# Fitting a minibinder to a MarR-family regulator

A phenylalanine flanked by two aspartates marks this site on a MarR-family DNA-binding transcriptional regulator from Hyphomicrobiales. All structures and binding outcomes here are computed, not measured.

Target: MSSEDSQARTASKPASHSGSDTEPDFAPHAPVGHLLRRVYHKARETSAYLYRDFDVTPQQAAALFSVRRRGSLSQAEIGEAIAMEPANVHGLVARLKAKKLIEAERDPVDPRRMRIRLTKEGEVVVTTLSDAAKMSEETTLSPLSSAERATLMRLLRKMLVHPPVR

Starting binder: SEAAERLRRVIEALEAILSVYLRFAKNFGRRIGRRAGAGHPPTREDIESFRDTTAQFARLAIQALEQL

A model of the two together, with the target as the first chain:
């Protein structure tokens, strides 16, 4: 409706498109942050259906990946792995248990501690999401040669860490 | 026996694969049905994602059977 009101202001101003003083075109030549955001969006688009149709949020998926990577984790370790506050981690773990994707077991070394591991269904979900992520990555990277892909990954990692120790 | 135990593990793997696939298919069908009721037919991406996911689950099932 506000766009219709904006359209109603079309009286004698044929150059309304050029009149936008706050146009974000002050970053010409596609600065790196803009390109990274667009590439990320493109990659996420190809796997979005899995998050939607498996009824798993990206944070829940991240937690599942972390548990698979380490075999098992405490609830606190899950929170650290996905950068989530302890209070919120409790709710996330409860929801994943309700979906039967994780289960708690006593730590075999210290039975007073609880470890969280994937169920067999959780393993299937994680495998499916991981394979889809690989296929999404391939689709995103398909214009690049193997050498260009290796270079891209190296440069991205370099940007994420402090200058490397020589 | 060792063969019976191997078969049991394969059956359990197949049951988990089927359970997850059926949940996916059910949710996919509900989403497509809701969108169709709102006048939005399935997109090419919807059809391709369903086909690719189904093929992936078939491959997982084959991999489980290879444990025999």
């Amino acid at each position: 409706m506000s766009s219709e009101d904006s359209q109603a202001r079309t009286a004698s101003k044929p150059a309304s498109h050029s009149g936008s003083d706050t146009e974000p075109d002050f970053a010409p030549h596609a600065p790196v942050g803009h390109l990274l955001r667009r590439v990320y969006h493109k990659a996420r688009e190809t796997s979005a259906y899995l998050y939607r149709d498996f009824d798993v949020t990206p944070q829940q998926a991240a937690a599942l990946f972390s548990v698979r990577r380490r075999g098992s984790l405490s609830q606190a370790e899950i929170g650290e792995a996905i950068a989530m506050e302890p209070a919120n981690v409790h709710g996330l773990v409860a929801r994943l248990k309700a979906k039967k994707l994780i289960e708690a077991e006593r730590d075999p070394v210290d039975p007073r501690r609880m470890r969280i591991r994937l169920t067999k269904e959780g393993e299937v979900v994680v495998t499916t999401l991981s394979d889809a992520a690989k296929m999404s990555e391939e689709t995103t990277l398909s214009p690049l040669s193997s050498a260009e892909r290796a270079t891209l990954m190296r440069l991205l990692r370099k940007m994420l860490v402090h200058p490397p120790v020589r | 026996s060792e063969a019976a135990e191997r078969l049991r593990r394969v059956i359990e793997a197949l049951e988990a694969i089927l359970s997850v696939y059926l949940r996916f298919a059910k949710n996919f069908g509900r989403r497509i049905g809701r969108r169709a009721g709102a006048g939005h037919p399935p997109t090419r991406e919807d059809i391709e994602s369903f086909r690719d996911t189904t093929a992936q689950f078939a491959r997982l099932a084959i991999q489980a059977l290879e444990q025999l």

Each step swaps binder residues in the baseline, the best design so far. The binder meets the target through two helices.

## Step 1

What follows from Glu12Pro, Arg31Gln and Leu60Met? Glu12 grazes target Lys120, Arg31 forms a salt bridge with target Asp53, and Leu60 skims target Val124, Thr127 and Thr128.

The modelled interface deteriorates sharply, and no reliable placement emerges. Proline may disrupt the first helix, while glutamine cannot supply the bridge's charge.

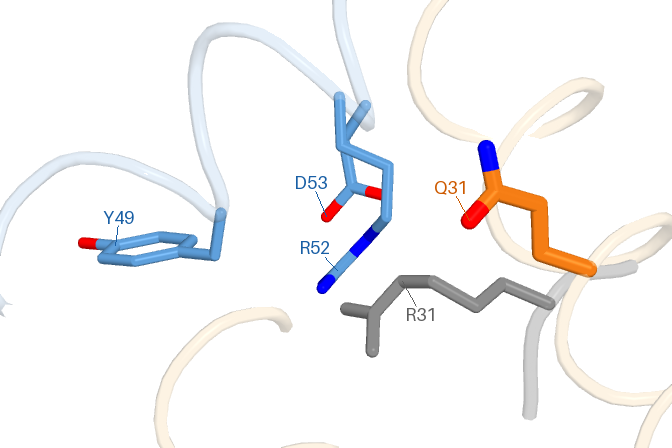
Arg31Gln near target Tyr49, Arg52 and Asp53, with the old side chain gray, the new orange and target residues blue. Each close-up shows one of several predicted models, with close polar atoms joined by dashes; a bond that most other predictions lack is treated as absent in the text.

## Step 2

Ala16 rests against target Lys120 and Glu121, and Ser49 against target Tyr49. How do Ala16Gly and Ser49Ile fare?

A large deterioration follows in the model. Ile49 keeps the tyrosine contact, but Gly16 only brushes target Glu121 and Val124. Glycine probably costs both packing and helix stability.

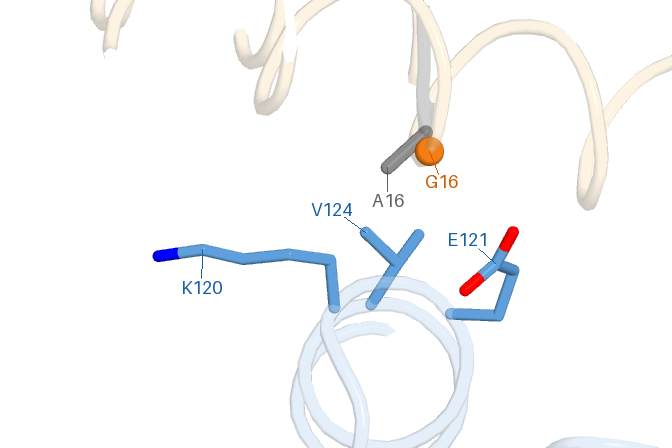
Ala16Gly beside target Lys120, Glu121 and Val124.

## Step 3

What about Arg31Leu and Leu60Tyr, replacing the bridge to target Asp53 and the light touch near target Thr127?

The modelled interface deteriorates severely, leaving the binder's position uncertain. Lost charge pairing or crowding by tyrosine could be responsible.

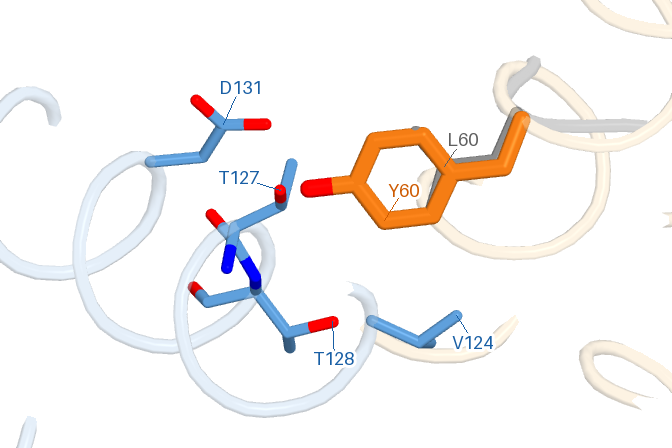
Leu60Tyr, overlaid on the baseline pose, near target Val124, Thr127, Thr128 and Asp131.

## Step 4

Phe28 lies against target Asp53, and Phe57 against target Phe54, Val124 and Thr128. What do Phe28Leu and Phe57Leu do?

The modelled interface improves, and both swaps enter the baseline. Leu28 keeps its contact, while Leu57 only grazes target Val124 and Thr128. Binder Ile17 and Thr53 now reach target Val124 and Phe54, respectively, so less bulk may let the helices settle differently.

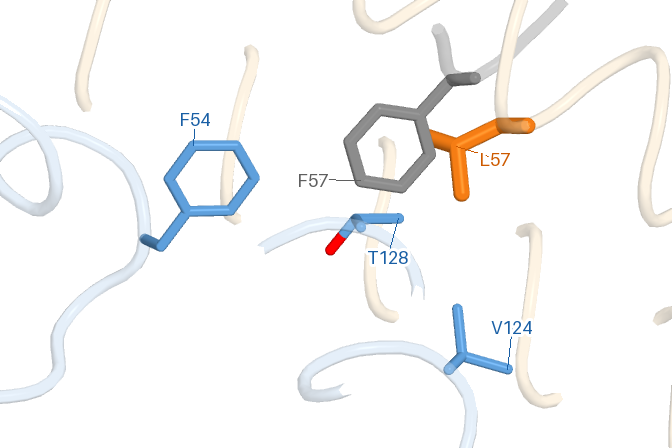
Phe57Leu beside target Phe54, Val124 and Thr128.

## Step 5

How does the design respond to Ala16Ser and Leu57Lys? Ala16 meets target Lys120 and Glu121; Leu57 skims target Val124 and Thr128.

The modelled interface deteriorates greatly, with no dependable arrangement. Lysine may bring an unpaired charge into largely nonpolar surroundings, though serine could contribute.

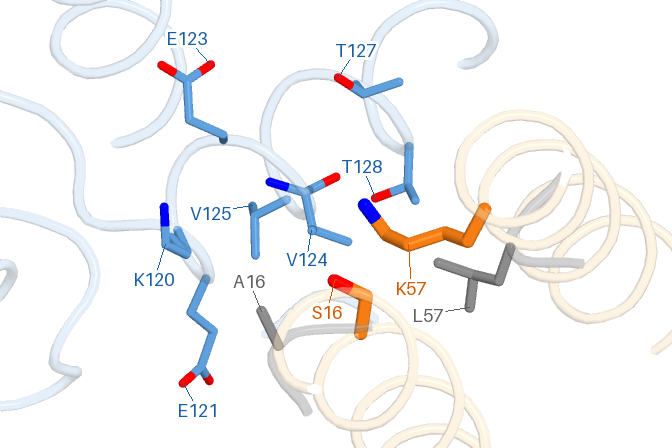
Leu57Lys and Ala16Ser, overlaid on the baseline pose, near target Lys120, Glu121, Val124 and Thr128.

## Step 6

Asn27 hydrogen-bonds to the backbone of target Asp53, Leu28 touches that residue, and Arg30 has no steady partner. Where do Asn27Asp, Leu28Val and Arg30Met lead?

They bring a steep deterioration, and the model cannot place the binder reliably. Asp27 would plausibly repel the target's aspartate.

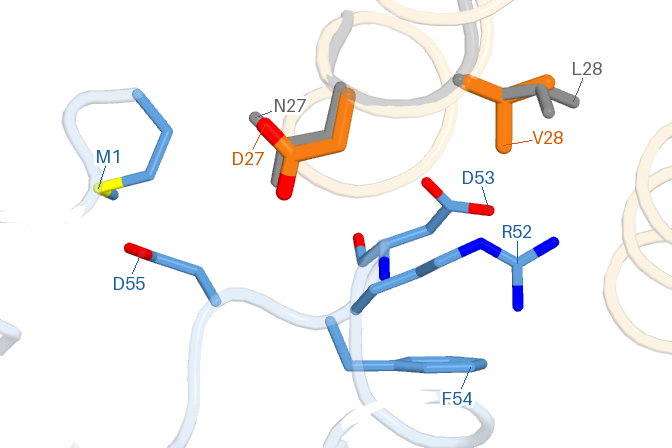
Asn27Asp and Leu28Val, overlaid on the baseline pose, near target Arg52, Asp53, Phe54 and Asp55.

## Step 7

What comes of Ser19Arg, Leu28Phe and Gln56Ile? Ser19 hydrogen-bonds to target Glu121, Leu28 touches target Asp53, and Gln56 meets target Thr128 while hydrogen-bonding to Thr127's backbone.

The modelled interface improves, making this the baseline. Arg19 lies along target Glu121, the restored Phe28 touches target Asp53, and Ile56 spans target Thr128, Asp131 and Ala132. Binder Arg23 gains a salt bridge to target Asp55. Broader packing may outweigh the lost hydrogen bonds, but no swap is isolated.

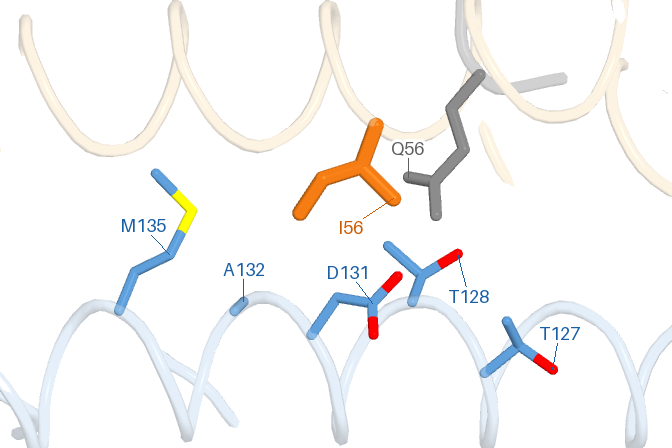
Gln56Ile among target Thr127, Thr128, Asp131, Ala132 and Met135.

## Step 8

Arg34 has no steady partner, Ile56 covers target Thr128, Asp131 and Ala132, and Leu60 now rests on target Thr127. What happens with Arg34Leu, Ile56Val and Leu60Val?

The modelled interface deteriorates. Val56 misses target Ala132, Val60 scarcely reaches target Thr127, and binder Arg23 loses its bridge to target Asp55. The valines seem too short.

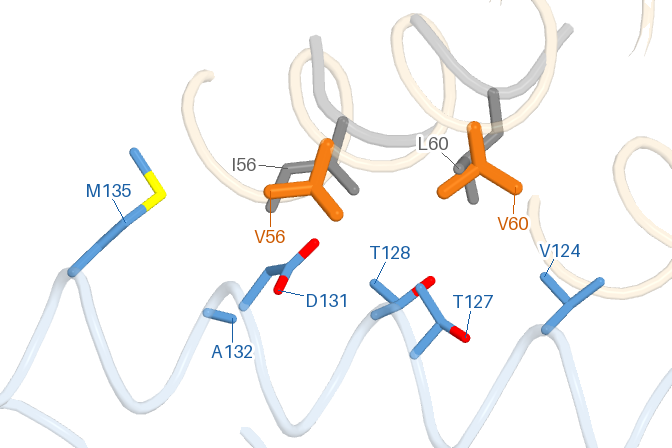
Ile56Val and Leu60Val near target Thr127, Thr128, Asp131 and Ala132.

## Step 9

What is the effect of Arg23Asn and Ile56Gln? Arg23 bridges target Asp55 and Glu121, touches Phe54 and Leu101, and hydrogen-bonds to Lys99's backbone. Ile56 covers the target's Thr128 patch.

Deterioration is drastic, with no trustworthy modelled pose. Earlier baselines tolerated Gln56, so suspicion falls on asparagine, which lacks arginine's reach and charge.

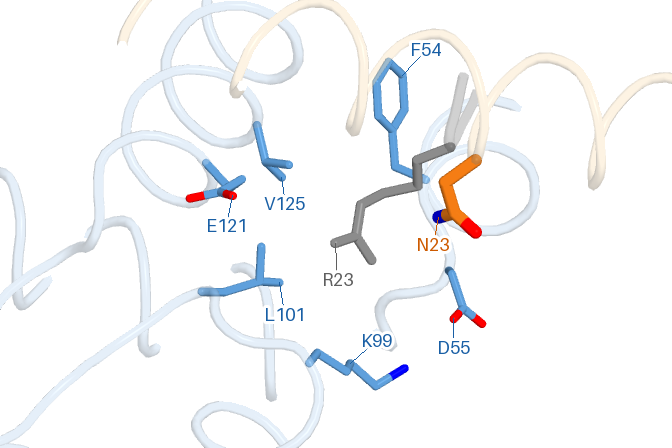
Arg23Asn among target Phe54, Asp55, Lys99, Leu101 and Glu121.

## Step 10

Ala16 touches target Lys120, Arg31 meets target Tyr49 and bridges Asp53, and Arg34 lacks a steady partner. How do Ala16Arg, Arg31Val and Arg34Glu compare?

The modelled interface deteriorates heavily, and its geometry is unresolved. Arg16 may repel the target's lysine, and valine cannot form the salt bridge.

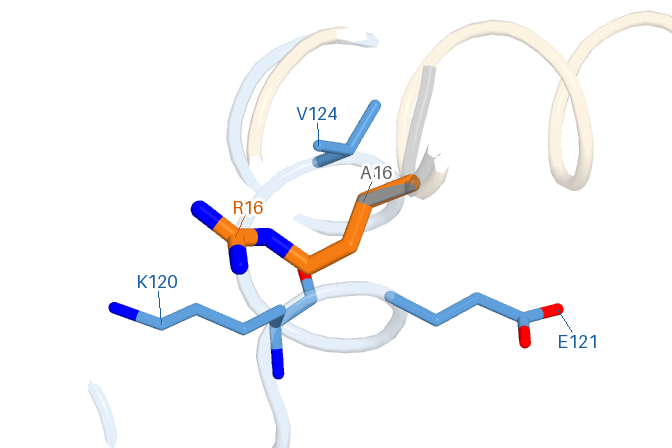
Ala16Arg, overlaid on the baseline pose, near target Lys120, Glu121 and Val124.

## Step 11

What results from Ala16Lys, next to target Lys120, and Phe24Val, replacing a ring that lies against target Asp53 and Phe54?

A major deterioration leaves the model without a credible complex. Like charges may clash, and valine probably covers less of the target's ring.

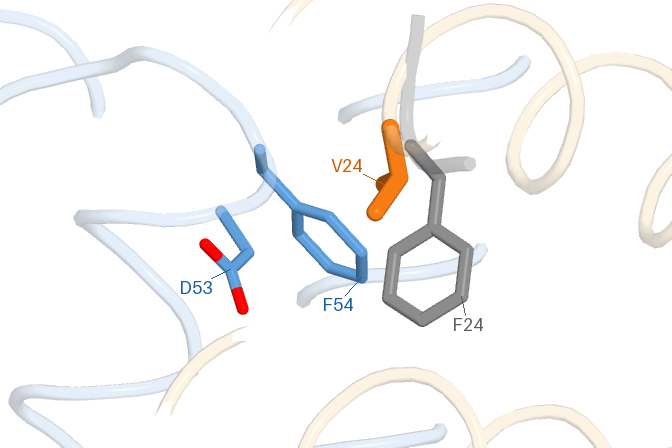
Phe24Val beside target Asp53 and Phe54.

## Step 12

Arg19 lies along target Glu121, and Ile56 across target Thr128, Asp131 and Ala132. What do Arg19Ala and Ile56Ala bring?

The modelled interface deteriorates. Both alanines make only glancing contact, and binder Leu57 loses its hold on target Thr128. Methyl groups apparently fill too little space.

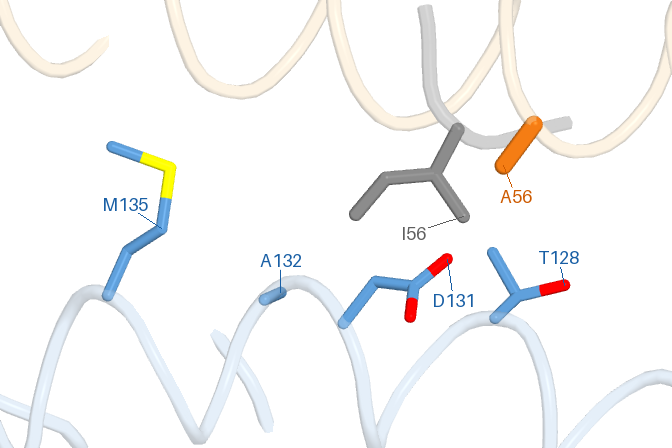
Ile56Ala near target Thr128, Asp131, Ala132 and Met135.

## Step 13

How do Ile56His, Leu57Phe and Gln63Glu perform? Ile56 and Leu57 both touch target Thr128; Gln63 has no steady partner.

Together they make the modelled interface deteriorate. His56 hydrogen-bonds to target Thr128 but misses Ala132, and Phe57 meets target Phe54 and Val124. Binder Ile17 loses target Val124, and binder Arg23 its bridge to target Asp55, suggesting that the rings shift the binder.

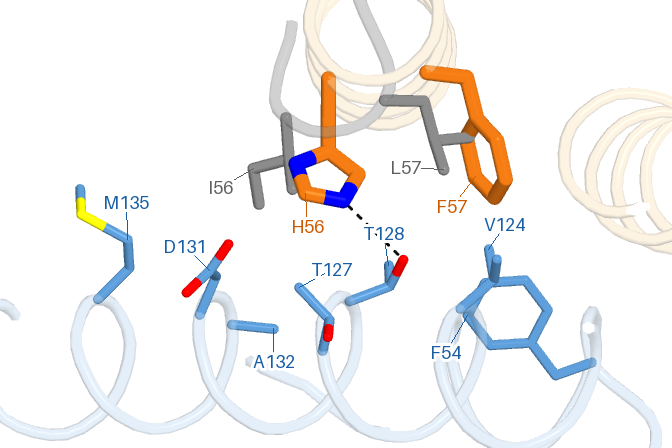
Ile56His and Leu57Phe near target Phe54, Val124, Thr128 and Asp131.

## Step 14

Arg31 touches target Tyr49 and bridges Asp53, while Ile56 covers target Thr128 through Ala132. What changes with Arg31Lys and Ile56Tyr?

The modelled interface deteriorates sharply. Lys31 keeps the bridge but loses target Tyr49 and sits near the like-charged Arg52. Tyr56 hydrogen-bonds to target Asp131 but misses Ala132, and binder Arg23's bridge to target Asp55 disappears. These contacts only partly explain so large a drop.

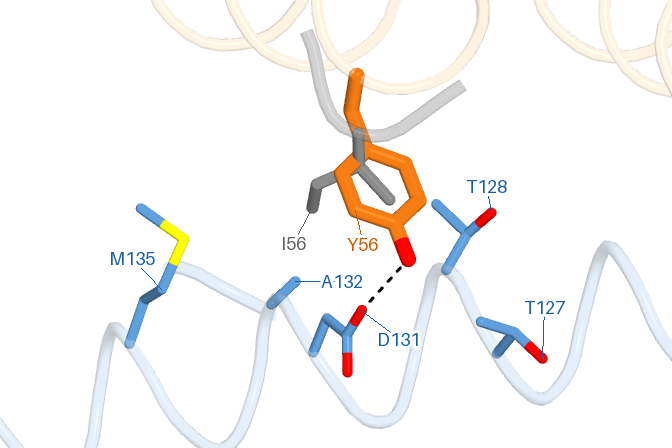
Ile56Tyr near target Thr128, Asp131, Ala132 and Met135.

## Step 15

What do Ile17Lys, Phe28Trp and Arg59Leu produce? Ile17 rests on target Val124, Phe28 touches target Asp53, and Arg59 bridges target Asp131.

The model shows a severe deterioration and no settled placement. A charge against valine, a larger ring or the lost bridge could each contribute.

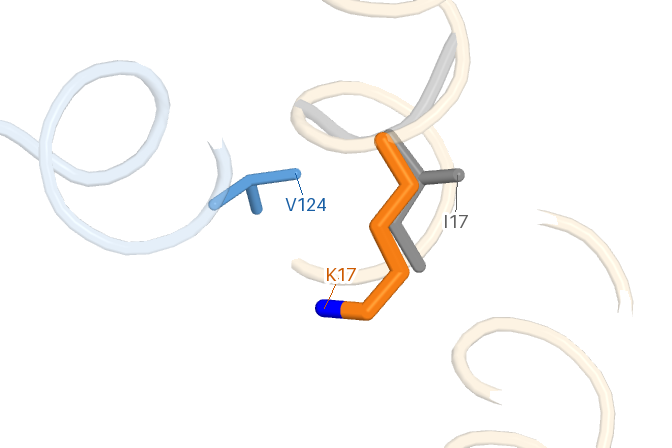
Ile17Lys, overlaid on the baseline pose, beside target Val124.

## Step 16

Ala16 contacts target Lys120, and Phe24 contacts target Asp53 and Phe54. Where do Ala16Gly and Phe24Lys take the design?

The modelled interface deteriorates greatly, without a reliable pose. Glycine may loosen the helix, and lysine is probably a poor substitute for aromatic packing.

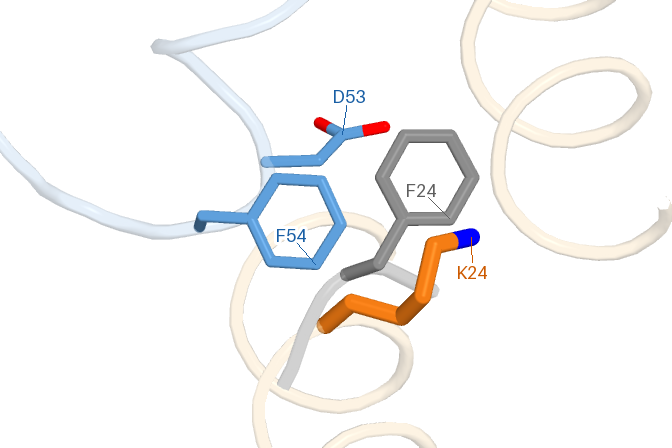
Phe24Lys beside target Asp53 and Phe54.

## Step 17

What happens with Ala16Ile, Leu57Ser and Arg59Asn? The old residues meet target Lys120, Thr128 and Asp131, respectively.

The modelled interface holds about level, so the baseline stays. Ser57 only grazes target Thr128, Asn59 has no steady partner, and binder Arg23 loses its bridge to target Asp55. Ile16, however, spreads over target Lys120, Glu121 and Val124, while binder Glu12 and Arg19 gain salt bridges. Gains may offset losses.

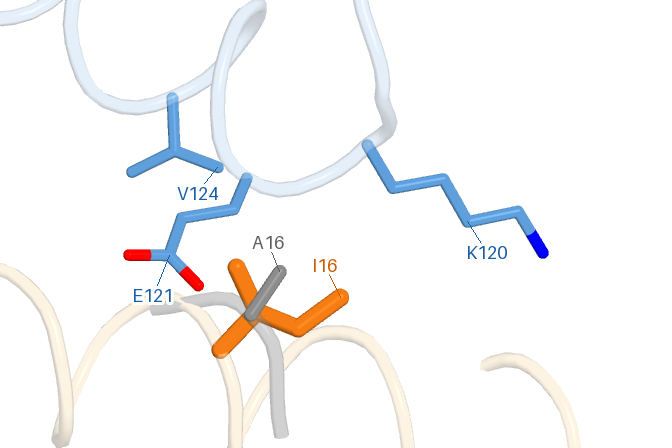
Ala16Ile beside target Lys120, Glu121 and Val124.

## What this target wants

The best design comes from step 7 and differs from the start by Ser19Arg, Gln56Ile and Phe57Leu. Its interface is confidently predicted and improves on the starting model.

Final binder: SEAAERLRRVIEALEAILRVYLRFAKNFGRRIGRRAGAGHPPTREDIESFRDTTAILARLAIQALEQL

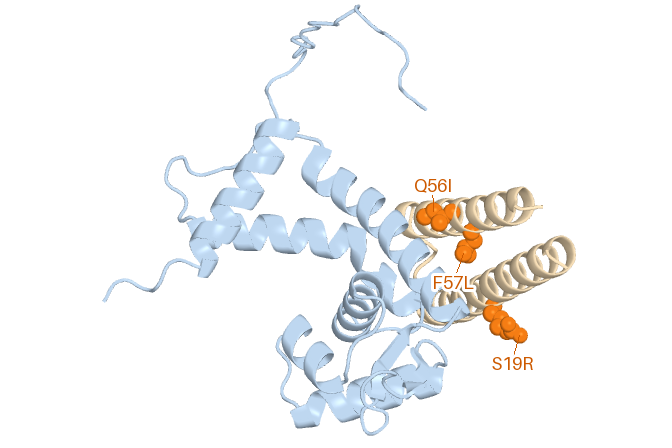
The final complex, with the target pale blue, the binder pale orange and side chains differing from the start as orange spheres.

Every step combines swaps, so individual preferences remain inferences. The predictions favor a nonpolar center, with binder Ile17, Val20 and Phe24 covering target Val124 and Phe54. On the second helix, they favor isoleucine at 56, reaching target Ala132, and leucines at 57 and 60, against target Thr128 and Thr127.

Around that center, they favor binder Arg23 between target Asp55 and Glu121, Arg19 along Glu121, and Asn27, Phe28 and Arg31 at Asp53. Binder Arg59's bridge to target Asp131 appears more dispensable, and position 16 accommodates alanine or isoleucine.

The predictions discourage glycine, serine or positive charge at binder position 16, lysine at 17, 24 or 57, and negative charge at 27. They also weigh against replacing Arg23, Phe24 or Arg31, and against smaller, polar or aromatic substitutes for Ile56.